# Nanobody substitutions at the surface of a bacterial four helix bundle protein

The starting design was a 119-residue nanobody (VHH) that could not be placed with confidence on its target, a bacterial four helix bundle protein. All structures and binding outcomes described here were computed, and none was measured.

Target sequence: MSKAQLEISNIKTKMSNEVQITKHKFDLEERTSIFAEEVIDFLKLLGSNPINRILISQLTRSACSIGANYMEADAAESKKDFKHKISICKKEAKETRHWLRMVAKANPDYQEKCRQLWREAHELLLIFSTILKK

Starting nanobody: QVQLQESGGGLVQPGGSLRLSCAASGFDLGFSYMSWVRQAPGEGREWVSTIIFSGGRTYYADSVKGRFTIARDNVKNTLYLLMDSLKSDDTAVYYCARQLLGGNRFDYWGQGTQVTVSS

This is the structural model for those sequences.
């Protein structure tokens, strides 16, 4: 089974076992902010070397840009501008998944944390895709 | 293999205190959103508290705020719920669960520990 097929299977299994919980959901503004903070605090743990310096810079930019562009979308004054900003959020979420794969490659001891962050970036991507279809 | 195992439940009088523990294996608890969720007999599951990786920030349901404290020990890879001023309404099975970032979804659960508050 390929890594992608295994990840899809795991996601489907966990979603079928999820329970409905009475809890205040983080709105998307808060959720994207928390994601960026989680990425930043994680990146502070990485070893200092030339490869990691580049990856830290790239991942920081892409992860933080998701929330930044969502803030602009939330303030948009037209539907066209809103959808444009959401499409940027989607692109940044896709790029963030890429950089997380690179960080996992460069830092094997942190593969599980990279996978958790990758899953959240992927869920944000799906959310933005859904918004764009409306 | 991810495993979560709760302990520390029991019978306690109203106003009493308990400390629940959740031993985690197969992942680093300190890097994850970790939650306590409870289920009273005949009712749905109710979220109680969450602790996240960034800054060790904690969140509580209104029904337990000021009485319960979530904490973790990253060396022992163990999550705690310190429960004070217990009420009969707190009677439930308490579950430790790993929460997916930013959602009300949980991918791993413990088997639960019974807390009974009776006068």
């Amino acid at each position: 089974m390929s890594k992608a097929q295994l990840e899809i299977s795991n996601i489907k299994t966990k979603m079928s076992n999820e329970v409905q919980i009475t809890k205040h959901k983080f709105d998307l503004e808060e959720r994207t902010s928390i994601f960026a903070e989680e990425v930043i605090d994680f990146l502070k743990l990485l070893g200092s070397n030339p490869i990691n310096r580049i990856l830290i810079s790239q991942l920081t930019r892409s992860a933080c840009s998701i929330g930044a562009n969502y803030m602009e979308a939330d303030a948009a004054e037209s539907k066209k501008d809103f959808k444009h900003k959401i499409s940027i959020c989607k692109k940044e979420a896709k790029e963030t998944r890429h950089w997380l794969r690179m960080v996992a490659k460069a830092n094997p001891d942190y593969q599980e944390k990279c996978r958790q962050l990758w899953r959240e970036a992927h869920e944000l991507l799906l959310i933005f895709s859904t918004i764009l279809k409306k | 293999q991810v495993q979560l195992q709760e302990s520390g439940g029991g019978l306690v009088q109203p106003g009493g205190s308990l400390r629940l523990s959740c031993a985690a294996s197969g992942f680093d608890l300190g890097f994850s959103y970790m939650s306590w969720v409870r289920q009273a007999p005949g009712e749905g599951r109710e979220w109680v508290s969450t602790i996240i990786f960034s800054g060790g920030r904690t969140y509580y349901a209104d029904s337990v705020k000021g009485r319960f404290t979530i904490a973790r020990d990253n060396v022992k890879n163990t999550l705690y719920l310190l429960m004070d001023s217990l009420k009969s309404d707190d009677t439930a099975v308490y579950y430790c669960a790993r929460q997916l970032l930013g959602g009300n979804r949980f991918d791993y659960w413990g088997q639960g520990t019974q807390v009974t508050v009776s006068s």

Residues are numbered sequentially along each chain, without an antibody numbering scheme. Each variant was made from the running best and compared with it.

## CDR1 and the base of CDR3

Phe31Leu changed a CDR1 residue whose partners were unknown, given the uncertain starting pose. The variant was a better predicted binder and became the running best. It had a defined pose, in which Leu31 lay against target Tyr110 and Lys113 and made a backbone hydrogen bond to that lysine. Leucine may fit between these side chains more easily than a rigid ring while keeping the contact nonpolar.

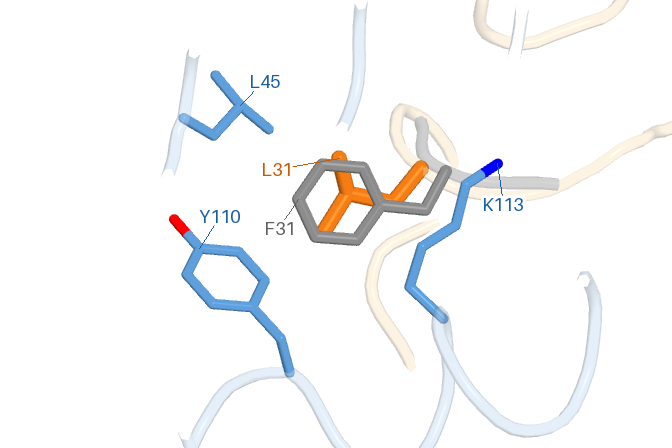
Phe31Leu is shown with the old side chain in gray, the new one in orange, and target Leu45, Tyr110 and Lys113 in blue. The close-ups each come from a single predicted structure, whose polar contacts are dashed; a bond that most other predictions lack is treated as absent in the text.

Asp107Pro replaced a CDR3 aspartate that formed a salt bridge with target Arg119. The result was a poorer predicted binder, so Asp107 stayed. No reliable pose emerged. Proline removes the charge and restricts the backbone, and either effect could have contributed.

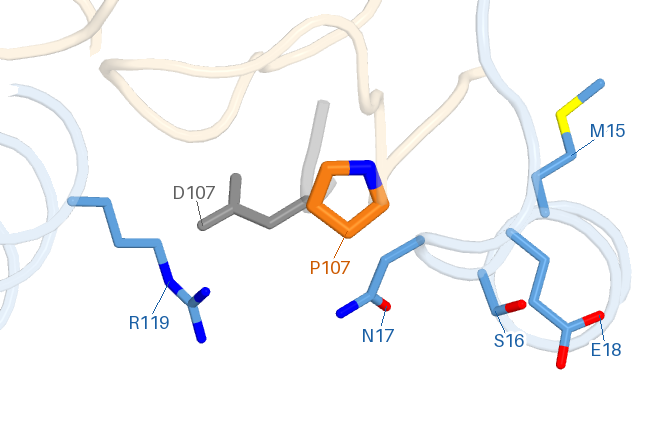
Asp107Pro is shown with target Met15, Ser16, Asn17, Glu18 and Arg119.

At the other end of CDR3, Arg98Lys altered the residue that paired with target Glu112 in a salt bridge. This variant was a far poorer predicted binder and was set aside. Its placement was uncertain. Because lysine is also positive, the position probably depends on the longer reach or the hydrogen-bonding geometry of arginine.

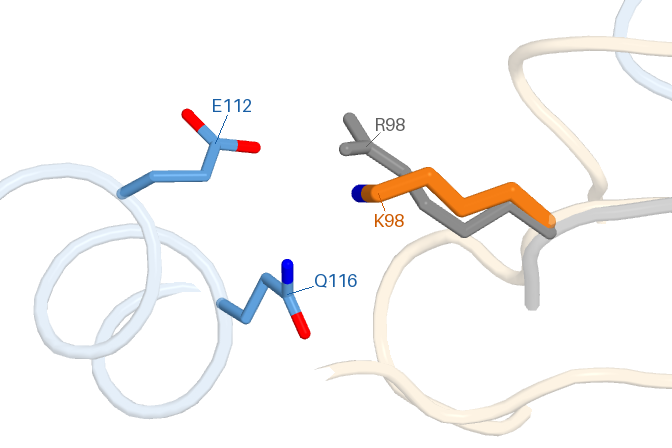
Arg98Lys is overlaid on the earlier design's pose, with target Glu112 and Gln116.

## CDR2 and the helix bearing target Glu38

Phe53Arg exchanged a CDR2 ring that nestled among target Glu38, Asp41, Phe42, Leu45 and Lys113. It gave a far poorer predicted binder, and Phe53 was kept. The variant had no dependable pose. Although the nearby acids might seem to invite arginine, target Phe42, Leu45 and the carbon stems of the charged residues likely form a nonpolar site that closely matches a phenyl ring.

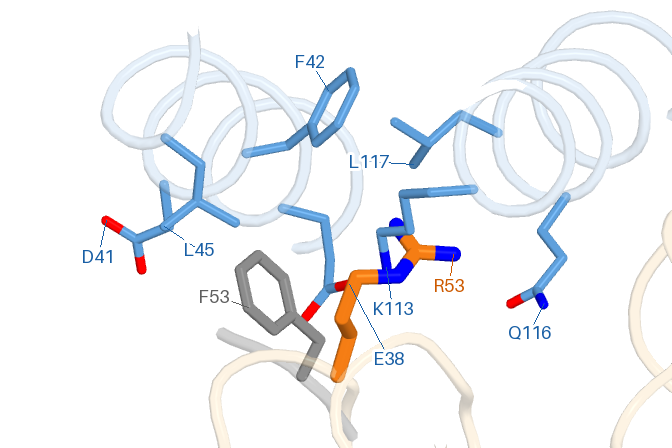
Phe53Arg is overlaid on the earlier design's pose, with target residues including Glu38, Asp41, Phe42, Leu45 and Lys113.

Ile52Asn changed the adjacent binder residue, which only grazed target Glu38. A far poorer predicted binder resulted, and the substitution was dropped. The complex could not be modelled with confidence. So slight a contact does not explain the loss, but the nonpolar, beta-branched side chain of isoleucine may support the shape of CDR2.

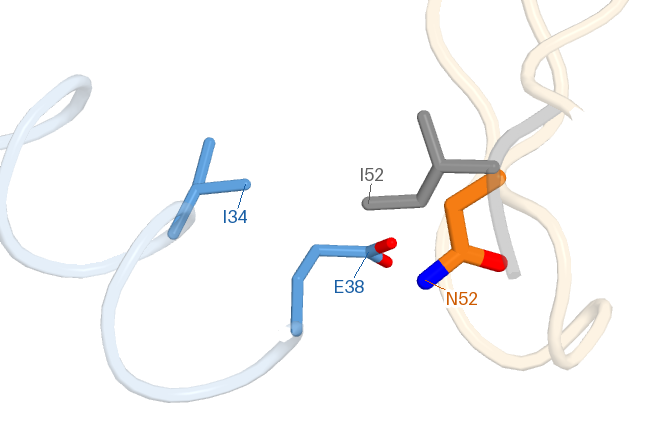
Ile52Asn is overlaid on the earlier design's pose, with target Ile34 and Glu38.

Arg57Gly removed a CDR2 side chain in marginal contact with target Glu37. The variant was a poorer predicted binder and was not retained. The nanobody shifted, and Gly57 made no lasting contact with the target. Losing a positive charge near an acidic helix may have mattered, as may the added flexibility of glycine.

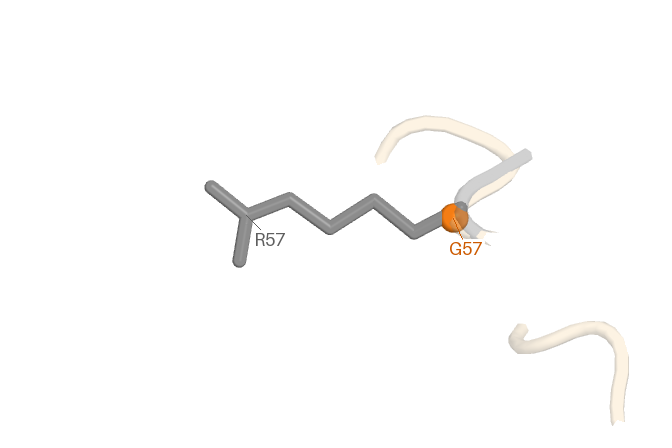
Arg57Gly is shown with the old binder overlaid on the new pose and no target residue near enough to draw.

Phe53Trp enlarged the binder ring that sat among target Glu38, Asp41, Phe42, Leu45 and Lys113. This was a far poorer predicted binder, leaving the running best unchanged. No trustworthy contacts could be assigned. Aromatic character alone was apparently insufficient, perhaps because an indole is too bulky for the site.

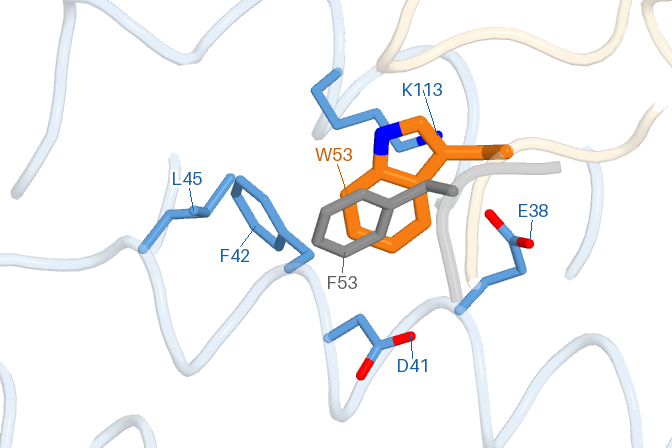
Phe53Trp is shown with target Glu38, Asp41, Phe42, Leu45 and Lys113.

## The three loops around target Glu38

In CDR3, Leu101Met replaced a leucine that rested on target Glu38. The variant was a far better predicted binder and became the running best, now carrying Phe31Leu + Leu101Met. In a shifted pose, Met101 kept the Glu38 contact and also reached target Gln116, Leu117 and Glu120. Binder Gly102 gained a backbone hydrogen bond to target Glu120, while binder Tyr33 lost its hydrogen bond to target Glu38. The longer, unbranched methionine probably spans the groove between two helices more fully than leucine.

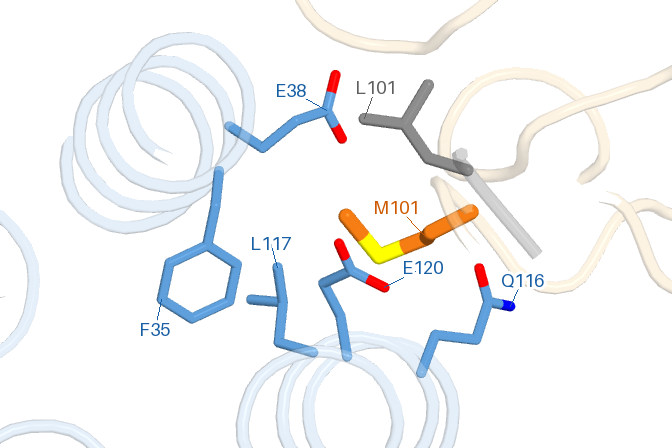
Leu101Met is shown with the old binder overlaid on the new pose, beside target Phe35, Glu38, Gln116, Leu117 and Glu120.

Ile52Leu moved a methyl branch in a CDR2 residue that now brushed target Ile34 and Glu38. It produced a far poorer predicted binder, so Ile52 remained. Leu52 made the same light contacts, but the pose moved. The backbone hydrogen bonds from binder Phe53 to target Glu38 and from binder Gly102 to target Glu120 disappeared, along with the contact between binder Met101 and target Gln116. Taken with the asparagine variant, this suggests that isoleucine's particular shape helps position its neighbors.

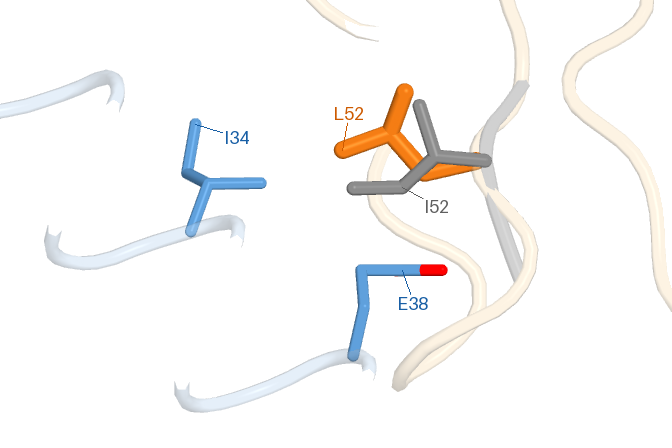
Ile52Leu is shown with the old binder overlaid on the new pose, beside target Ile34 and Glu38.

Ser54Arg replaced a CDR2 serine that sat against target Glu38, made a backbone hydrogen bond to it, and also hydrogen-bonded to target Asp41. The variant proved a far poorer predicted binder and was discarded. Its position on the target was unresolved. Despite a complementary charge, arginine is probably too large where the loop comes so close to the helix.

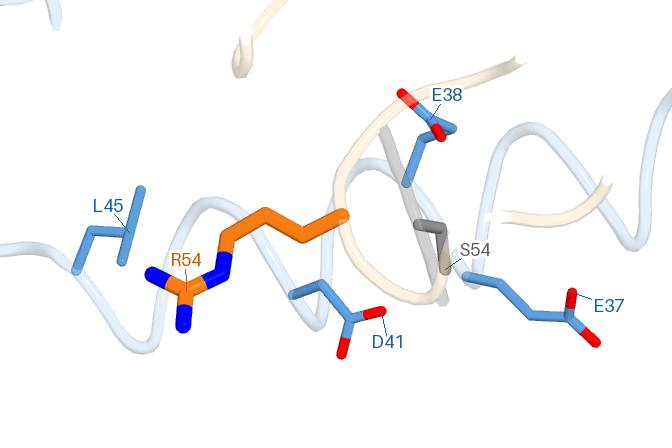
Ser54Arg is overlaid on the earlier design's pose, with target Glu37, Glu38, Asp41 and Leu45.

In CDR1, Tyr33Trp changed a ring that leaned on target Glu38. This gave a better predicted binder, and the substitution joined the running best. Trp33 contacted target Phe26, Ile34 and Glu38 and formed a hydrogen bond to the glutamate. Elsewhere, binder Met101 lost contact with target Gln116, and binder Gly102 lost its backbone hydrogen bond to target Glu120. The indole appears to have outweighed these losses by covering more nonpolar surface while supplying a hydrogen-bond donor.

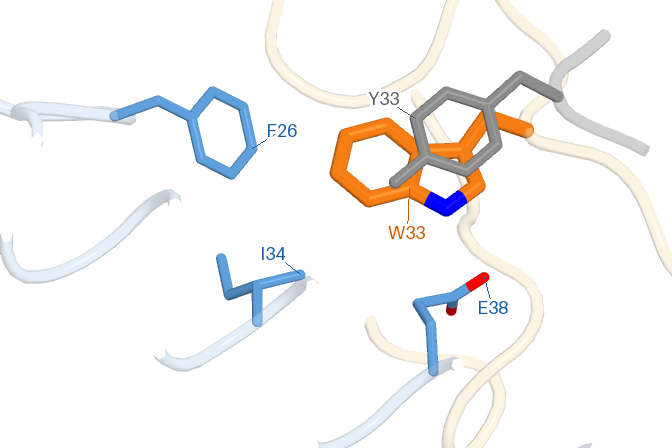
Tyr33Trp is shown with target Phe26, Ile34 and Glu38.

## CDR2 and CDR3 contacts

Phe53Trp was then made in the Phe31Leu + Tyr33Trp + Leu101Met background. Here binder Phe53 touched target Glu38, Asp41, Phe42, Leu45 and Lys113 and made a backbone hydrogen bond to Glu38. The variant was a far poorer predicted binder and was not carried forward. Trp53 kept all these contacts, and binder Arg57 gained a salt bridge with target Glu30, but the pose changed. The contacts alone do not account for the outcome. Possibly the larger ring could be accommodated only by seating the nanobody less favorably.

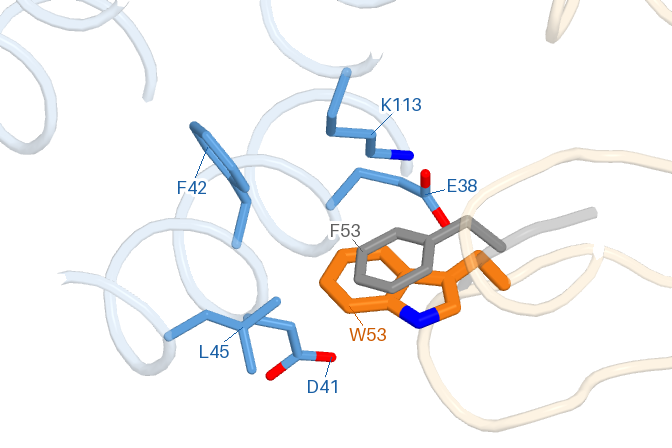
Phe53Trp is shown in this background with target Glu38, Asp41, Phe42, Leu45 and Lys113.

Gly102Ser added a side chain at a CDR3 position that lightly touched target Phe26, Arg31 and Glu120. The variant was a comparable predicted binder, and the running best kept Gly102. Ser102 settled against target Phe26 and Arg31. There seems to be room for a small side chain here, with no net benefit from serine.

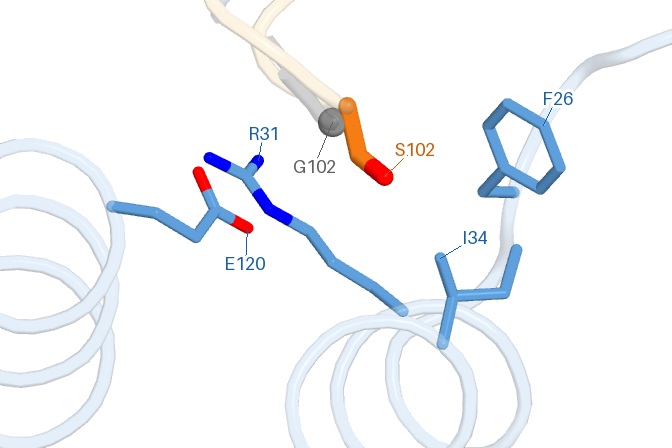
Gly102Ser is shown with target Phe26, Arg31, Ile34 and Glu120.

Ser54Thr added a methyl group to the CDR2 serine, which lay against target Glu37 and Glu38, with a backbone hydrogen bond to Glu38 and a hydrogen bond to target Asp41. Predicted binding was about the same, and Ser54 was retained. Thr54 preserved these interactions, and binder Tyr59 picked up a contact with target His24. Together with the arginine variant, this suggests a preference for a small hydroxyl-bearing residue.

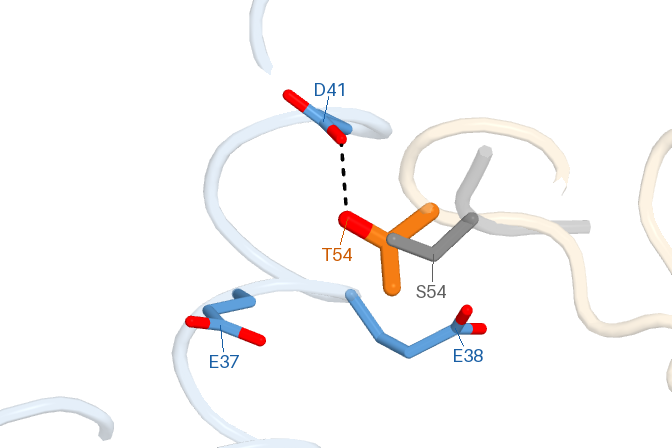
Ser54Thr is shown with target Glu37, Glu38 and Asp41.

Arg98Leu put a nonpolar residue in place of the CDR3 arginine that formed a salt bridge with target Glu112. The outcome was a far poorer predicted binder, and Arg98 stayed. Leu98 found no consistent partner on the target, the nanobody moved, and binder Arg105 lost its salt bridge with target Glu123. As neither lysine nor leucine could stand in for it, Arg98 probably anchors CDR3 through both charge and geometry.

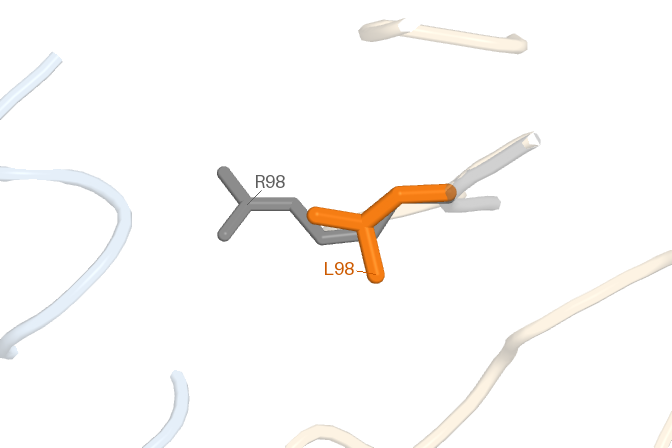
Arg98Leu is shown with the old binder overlaid on the new pose and no target residue near enough to draw.

## The whole interface

The best design overall was Phe31Leu + Tyr33Trp + Leu101Met. It was a far better predicted binder than the start, and its interface was modelled with confidence.

Final nanobody: QVQLQESGGGLVQPGGSLRLSCAASGFDLGLSWMSWVRQAPGEGREWVSTIIFSGGRTYYADSVKGRFTIARDNVKNTLYLLMDSLKSDDTAVYYCARQLMGGNRFDYWGQGTQVTVSS

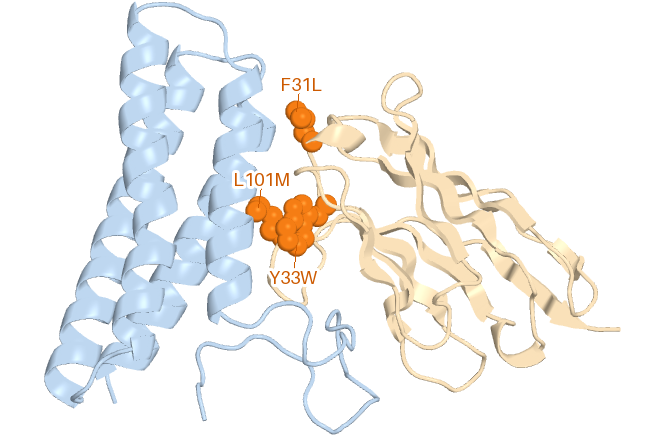
The final complex is shown with the target in pale blue, the binder in pale orange, and the side chains that differ from the start as orange spheres.

The predictions favor a binder that surrounds target Glu38 with well-fitted, largely nonpolar side chains. These are tryptophan at binder position 33, reaching target Phe26 and Ile34, phenylalanine at 53, against target Phe42 and Leu45, and methionine at 101, extending to target Leu117. They also favor leucine over phenylalanine at 31, isoleucine at 52 despite its scant contact, and serine or threonine at 54 to hydrogen-bond with target Asp41. Position 102 accepts glycine or serine.

Around this center, the predictions favor complementary charges. In the final model, binder Arg57, Arg98, Arg105 and Asp107 paired with target Glu37, Glu112, Glu123 and Arg119, respectively, although Arg105 was never varied. The changes to avoid, by the same predictions, are removing the charged partners at 57, 98 or 107 and placing large residues such as arginine at 54 or arginine and tryptophan at 53. Seemingly conservative exchanges at 52 and 98 are also disfavored, probably because the exact shape of the side chain matters there.